# Shaping a minibinder for a SigE family sigma factor

The target is a SigE family RNA polymerase sigma factor from Actinomycetes, possibly one domain of the full protein. Its binding site spans helices and loops, with nonpolar side chains bordered by charged ones.

Target sequence: MSRHDELGEFTDFVTGYQGKMVRLAELLSGDRGRAEGLAQDGFAKAYAAWDIRGGDPAAYVRRCIINANTDWWRRRVRFEQPSPQVPEVFAHVDPAAASAARDLVLRALAKLTSRERAVLALRFYLDLSELQIARELGISPGTVKSATSRALAKLRADAELRSEVAS

The starting minibinder has 75 residues: DVDRIVEEYADTPEVREFFRRFGRENDLSPEEVARLRRYFERRLRRHPELLELPVELQFALLMPEGGLDDYDDDR

Computed backbone of the complex, before any changes:
């Protein structure tokens, strides 16, 4: 396969997956501006490794996004700057949904660990099986199950607060 | 059984009001809102453990980025 054919395949891949990877990054980070950067970095790494990657380039980009987001939070914690305190931005994707309901959703997701958000996004947004998630994150399927269960329990507990307000 | 449960849930006031408000806030036609609801129901059938969450969280976890343009393609 020529270098031109590989570039064309990569461009088609980016076009087909960009929206999904940006949304994944947004669910993980809680910030649309960072999400676009995370996705762009993931695609750039995938391009650099295009010839070496066997199988599924989408899985590679997902892992790059997850790792870069985790490293970003670790750096902020080490340097004492809590990133989640900035307002969340969905304006480019869903501008009219920036209501009180969106704020409640973002607050609920912010209470989850980075692993819990990653597992929820991979399981429910991208429809990956527990085994696929375990392979992607480098953790056991049992850890995927427990992280999913804990994440859902936290979301249900937050929903109880909103139900109290809506009643 | 899951199909019936999701169908009945989607017709609850909570879900109807959410999609009515979402359609109004995003200037969506009734047909566009109906497409969005059908896609949401399909996704929810695959993930019934989300039924205990409010519709706002279900939507945030299940729905694709921003537009209506990908909803029929994600079947």
């Amino acid at each position: 396969m020529s270098r031109h054919d590989e570039l064309g395949e990569f461009t088609d891949f980016v076009t087909g997956y960009q929206g999904k990877m940006v949304r994944l990054a947004e669910l993980l980070s809680g910030d649309r501006g960072r999400a676009e950067g995370l996705a762009q970095d993931g695609f750039a790494k995938a391009y650099a490794a295009w010839d070496i990657r066997g199988g599924d380039p989408a899985a590679y980009v997902r892992r790059c996004i997850i790792n870069a987001n985790t490293d970003w939070w670790r750096r902020r914690v080490r340097f004492e700057q809590p990133s989640p305190q900035v307002p969340e931005v969905f304006a480019h994707v869903d501008p009219a949904a920036a209501s009180a309901a969106r704020d409640l959703v973002l607050r609920a997701l912010a209470k989850l660990t980075s692993r819990e958000r990653a597992v929820l996004a991979l399981r429910f947004y991208l429809d990956l099986s527990e085994l696929q998630i375990a392979r992607e994150l480098g953790i056991s399927p049992g850890t995927v199950k427990s992280a999913t269960s804990r994440a859902l329990a936290k979301l249900r507990a937050d929903a109880e607060l909103r139900s109290e307000v809506a009643s | 059984d899951v199909d019936r449960i999701v169908e009945e849930y989607a017709d609850t006031p909570e879900v109807r009001e959410f999609f009515r408000r979402f359609g109004r806030e995003n200037d969506l036609s009734p047909e566009e809102v109906a497409r969005l609801r059908r896609y949401f129901e399909r996704r929810l059938r695959r993930h019934p453990e989300l039924l205990e969450l409010p519709v706002e969280l279900q939507f945030a976890l299940l729905m694709p980025e921003g537009g209506l343009d990908d909803y029929d393609d994600d079947r």

Nothing here comes from experiment: all structures and binding effects are computed predictions.

## L57I

What happens when binder L57, in helix 5, becomes isoleucine?

Predicted binding stays about the same, and the mutation is not kept. Leucine touches target V105 and L155, while isoleucine retains only V105. A similarly sized nonpolar side chain appears to serve about as well.

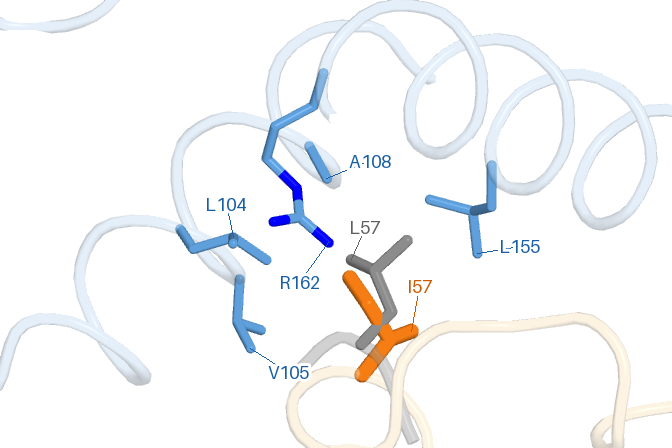
L57I, with the old side chain in gray, the new one in orange, and target residues including V105 and L155 in blue. Only one of the repeated predictions is pictured each time, with dashes for its possible hydrogen bonds; a bond that most other predictions lack is treated as absent in the text.

## E25K and D74S

Does replacing two acidic binder residues, in helix 2 and the tail, matter?

The prediction hardly moves, so the starting design stays. Neither position makes steady contact with the target before or after, which probably explains the indifference.

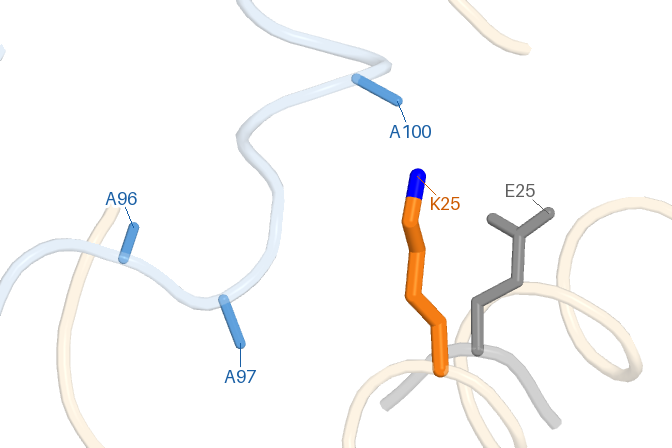
E25K with target A96, A97 and A100.

## R21Q and E25A

What about removing two charges from binder helix 2?

This mutant is predicted to bind about as tightly as the start and is set aside. The binder shifts, but its Q21, like R21, finds no steady partner, and its A25 only grazes target A97.

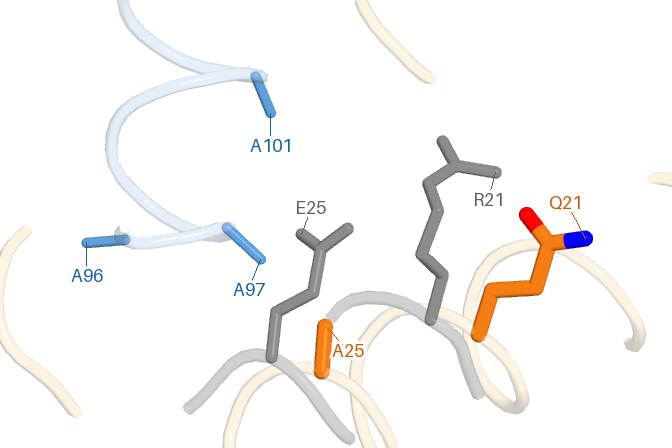
R21Q and E25A with target A96, A97 and A101.

## R43Q and A60I

How does the binder fare with R43Q in helix 3 and A60I in helix 5?

The predicted loss is large, and both mutations are dropped. Binder R43 normally forms a salt bridge with target D127 and hydrogen bonds to the backbone of target F124 and Y125. Binder A60 rests against target V105, its backbone hydrogen bonding to target R23.

The mutant cannot be placed reliably on the target, so its contacts are unknown. Lost charge at 43, crowding at 60, or both could be responsible.

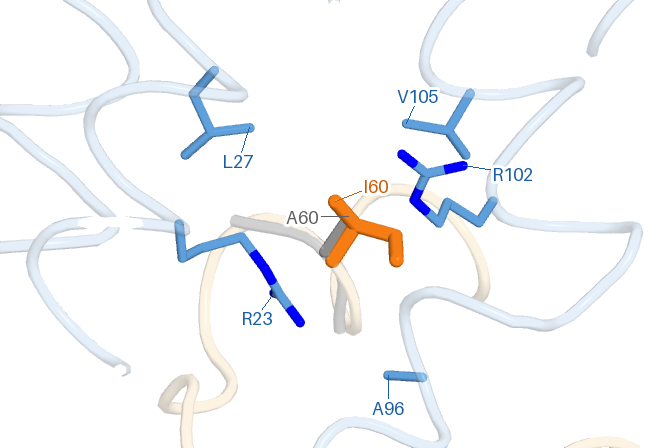
A60I with target R23, L27, R102 and V105.

## E49I and L53H

What follows from E49I in binder helix 4 and L53H in the next loop?

The pair is predicted to bind more weakly and is not kept. Binder I49 still meets target F124 and L152, while H53 keeps target R156 but trades L155 for L152. The binder shifts: its L61 reaches target F124, but its H47 and E52 lose their packing against target R123 and R156, respectively. Polar histidine may suit this surface less than leucine, though neither mutation is tested alone.

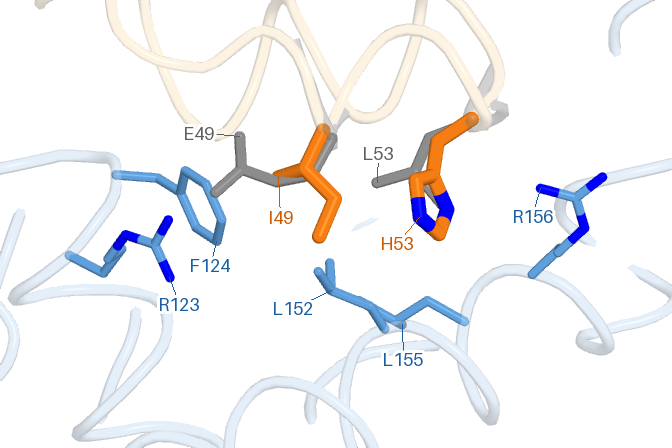
E49I and L53H with target F124, L152, L155 and R156.

## R43K

Can lysine stand in for arginine in binder helix 3?

It brings a predicted gain, and K43 joins the best design so far. Lysine keeps the salt bridge to target D127 and the hydrogen bonds to the backbone of target F124 and Y125. Its smaller charged group may fit more easily, but the unchanged contacts do not explain the gain.

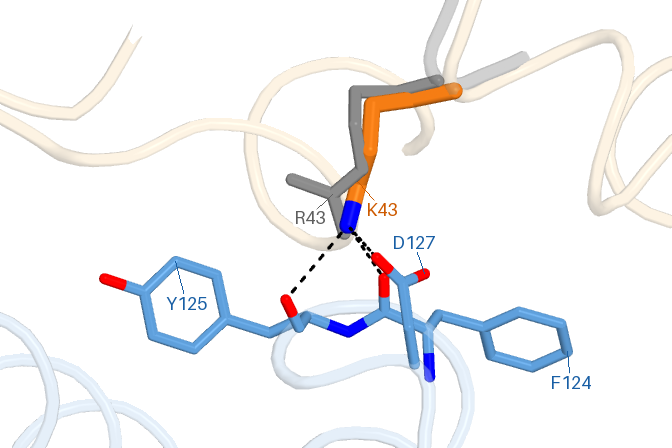
R43K with target F124, Y125 and D127.

## L57W and L62M

What if two leucines in binder helix 5 become tryptophan and methionine?

Predicted binding weakens relative to the best design so far, so the leucines stay. In that design, binder L57 touches target V105 and A108, and W57 adds target L104, L155, D158 and A159. However, binder M62 only brushes target F124 and Y125, where leucine sits firmly against F124. Binder L61 also loses target L120, and binder E65 loses a salt bridge to target R23. The bulky ring may win its contacts at its neighbors' expense, but methionine could share the blame.

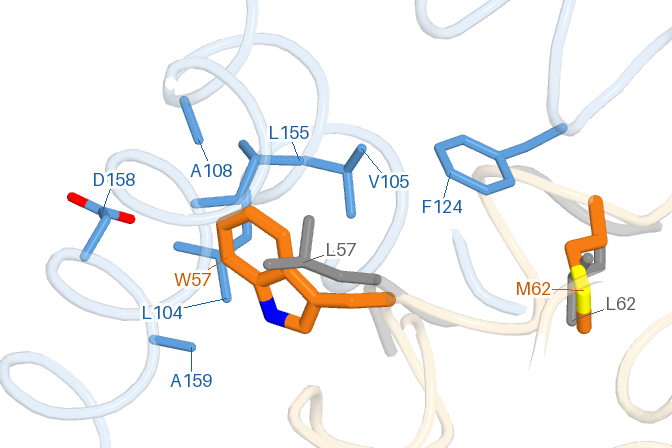
L57W and L62M with target L104, V105, A108, F124 and L155.

## H47W

How does a larger ring do in the loop after binder helix 3?

The result is a predicted loss, and H47 stays. Both rings lie against target R123 and F124 and hydrogen bond to target D127, which tryptophan also presses against. These contacts offer no clear reason, although the extra bulk may fit awkwardly.

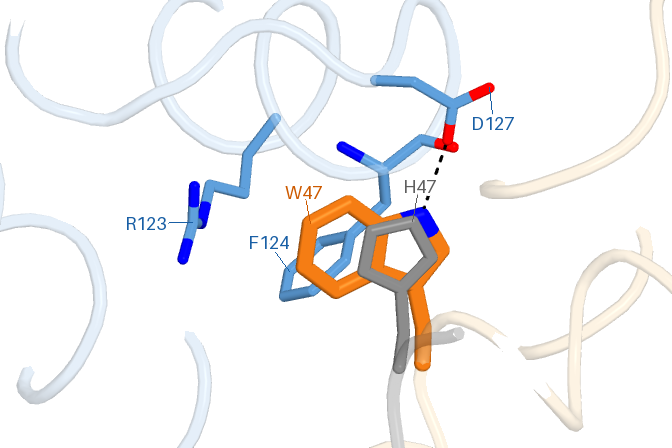
H47W with target R123, F124 and D127.

## L62I and E65D

Do conservative swaps in binder helix 5 and the following loop register?

Predicted binding is essentially unchanged, and neither is carried forward. Binder I62 only skims target F124 and Y125. The shorter binder D65 still touches target R23 but lacks glutamate's salt bridges to target R23, R32 and R102, suggesting that those bridges contribute little overall.

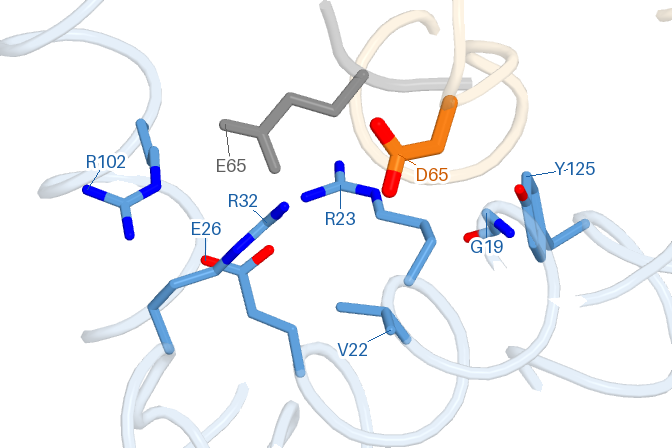
E65D with target R23, E26, R32 and R102.

## L50W and E52W

What do two tryptophans do in binder helix 4?

This mutant is predicted to bind far more weakly and is discarded. Originally, binder L50 leans on target F124, and binder E52 forms a salt bridge with target R156. The mutant docks differently, with W50 hydrogen bonding to the backbone of target L161 and W52 lying against target P87, R102, V105 and L106. The original arrangement may have no room for one or both rings.

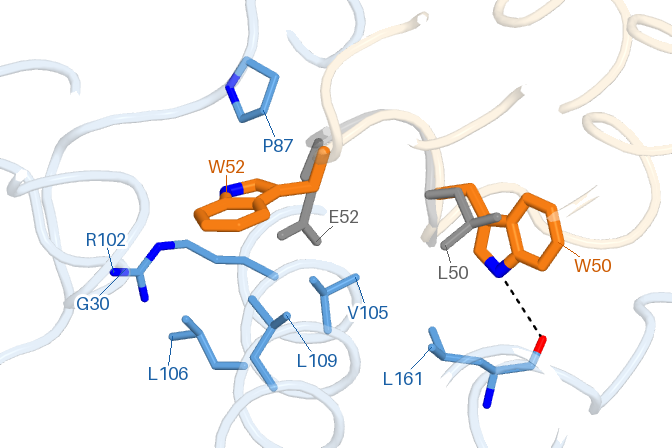
L50W and E52W with target P87, R102, V105 and L161, the earlier binder overlaid on the mutant's position.

## L57H

How does histidine compare with leucine at binder position 57?

It causes a large predicted loss and is not kept. H57 holds on to target V105 and exchanges target A108 for A159, while binder E49 gains a salt bridge to target R123. The likely cost is placing a polar ring on a nonpolar patch without a hydrogen bond partner.

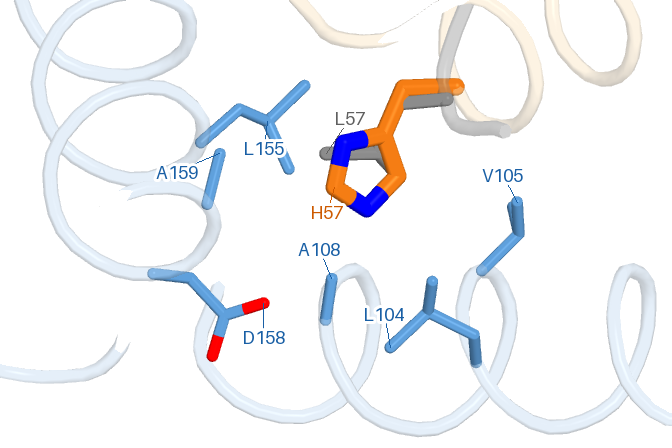
L57H with target V105, A108, L155 and A159.

## E65K

What does reversing the charge at binder loop position 65 do?

The prediction comes out about even, so E65 stays. Glutamate's salt bridges disappear, and lysine touches target V89 and H92 while sitting near the like charge of target R32. The binder shifts, and its A60 lets go of target R23 and V105. As with E65D, those salt bridges appear dispensable.

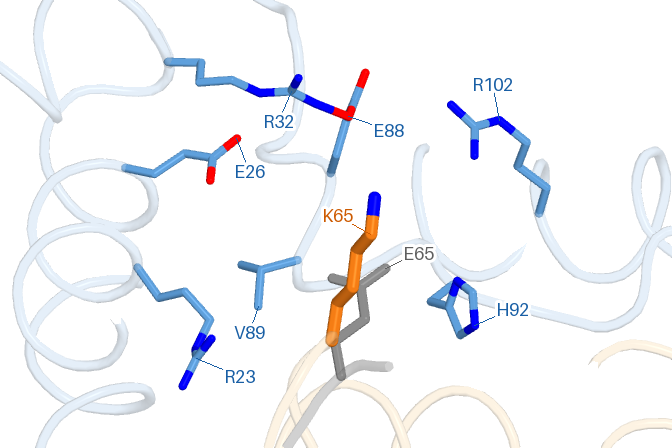
E65K with target R23, R32, V89 and H92.

## L57I and A60G

What happens when isoleucine at 57 is paired with glycine at 60 in binder helix 5?

The mutant is predicted to bind more tightly, and both mutations join K43 in the best design so far. Binder I57 contacts target L104 and V105 in place of V105 and A108. Binder G60 keeps the backbone hydrogen bond to target R23 but gives up target V105, which binder L61 now reaches. Binder F18 and F22 gain contact with target A101 and S99, respectively. Meanwhile, binder L61 loses a backbone hydrogen bond to target Y125, and binder E65 its salt bridge to target R23.

Removing alanine's methyl group may let the surfaces settle together. L57I alone is neutral in the starting design, which points to glycine or the combination, but A60G is never tested separately.

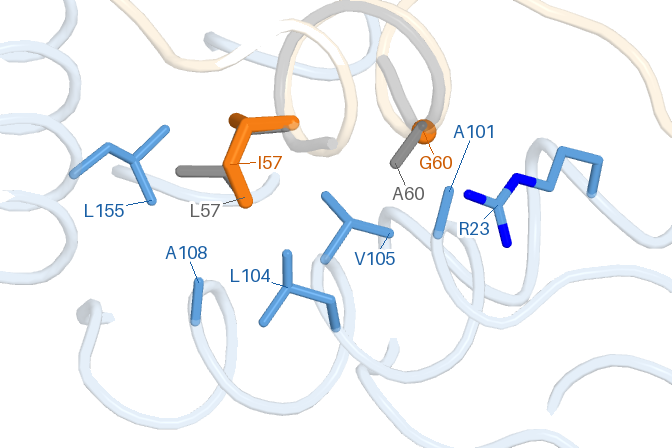
L57I and A60G with target R23, A101, L104 and V105.

## E56Q and L62T

How do two uncharged polar residues fare in binder helix 5?

Together they give a predicted gain, and both enter the best design so far. Binder Q56 keeps target A101 and L104 and adds V165, while binder T62 preserves contact with target F124. Binder P54, I57 and E65 pick up target V165, L161 and G19, respectively. Binder K43, P54 and P64 lose packing against target D127, A159 and Y125, respectively, though the K43 salt bridge survives.

A neutral amide may suit the nonpolar surroundings of position 56 better than a charge, but the two effects are not separated.

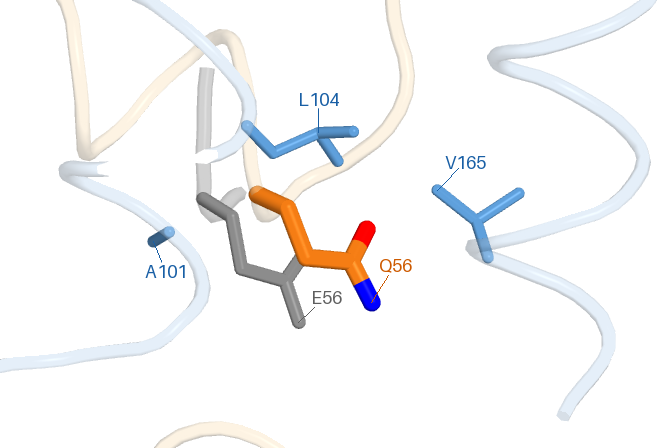
E56Q with target A101, L104 and V165.

## K43R and T62L

What if binder positions 43 and 62 return to their starting residues?

A predicted loss follows, so K43 and T62 remain. Both positions keep their target partners. Elsewhere, binder R46 loses packing against target D127, binder H47 loses a hydrogen bond to the backbone of target R123, and binder E65 trades target G19 for R102. The result agrees with the earlier preference for lysine and leaves threonine's own contribution unresolved.

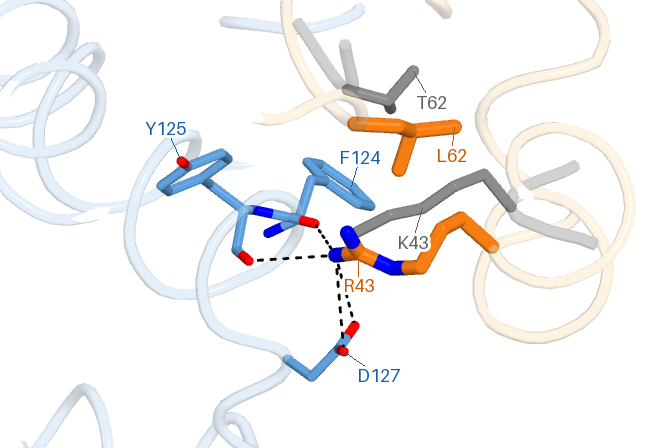
K43R and T62L with target F124, Y125 and D127.

## The final design

The best design overall carries R43K, E56Q, L57I, A60G and L62T. It is predicted to bind far more tightly than the start, with a confidently modelled interface.

Final sequence: DVDRIVEEYADTPEVREFFRRFGRENDLSPEEVARLRRYFERKLRRHPELLELPVQIQFGLTMPEGGLDDYDDDR

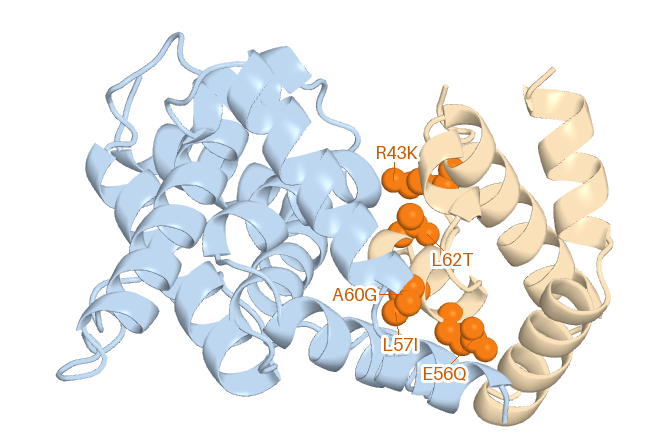
The final complex, with the target in pale blue, the binder in pale orange, and side chains that differ from the start as orange spheres.

## What this target wants from a binder

Around target F124, Y125 and D127, the predictions favor lysine over arginine at binder position 43 and histidine over tryptophan at 47. Binder R46 also pairs with target D127, while binder L50 and T62 cover target F124. Nearby, binder E49 and E52 form salt bridges with target R123 and R156, and binder L53 rests on target L155.

Along target A101, L104 and V105, the predictions favor a medium aliphatic side chain at binder position 57, supported by L61. Glycine at 60 and glutamine at 56 are also favored, each as part of a pair of mutations. Charge seems to matter little at binder positions 21, 25, 65 and 74.

The predictions argue against histidine at binder position 57 and against the pairs R43Q with A60I, L50W with E52W, E49I with L53H, and L57W with L62M. Every mutant that introduces tryptophan shows a predicted loss, even where the ring reaches more of the target.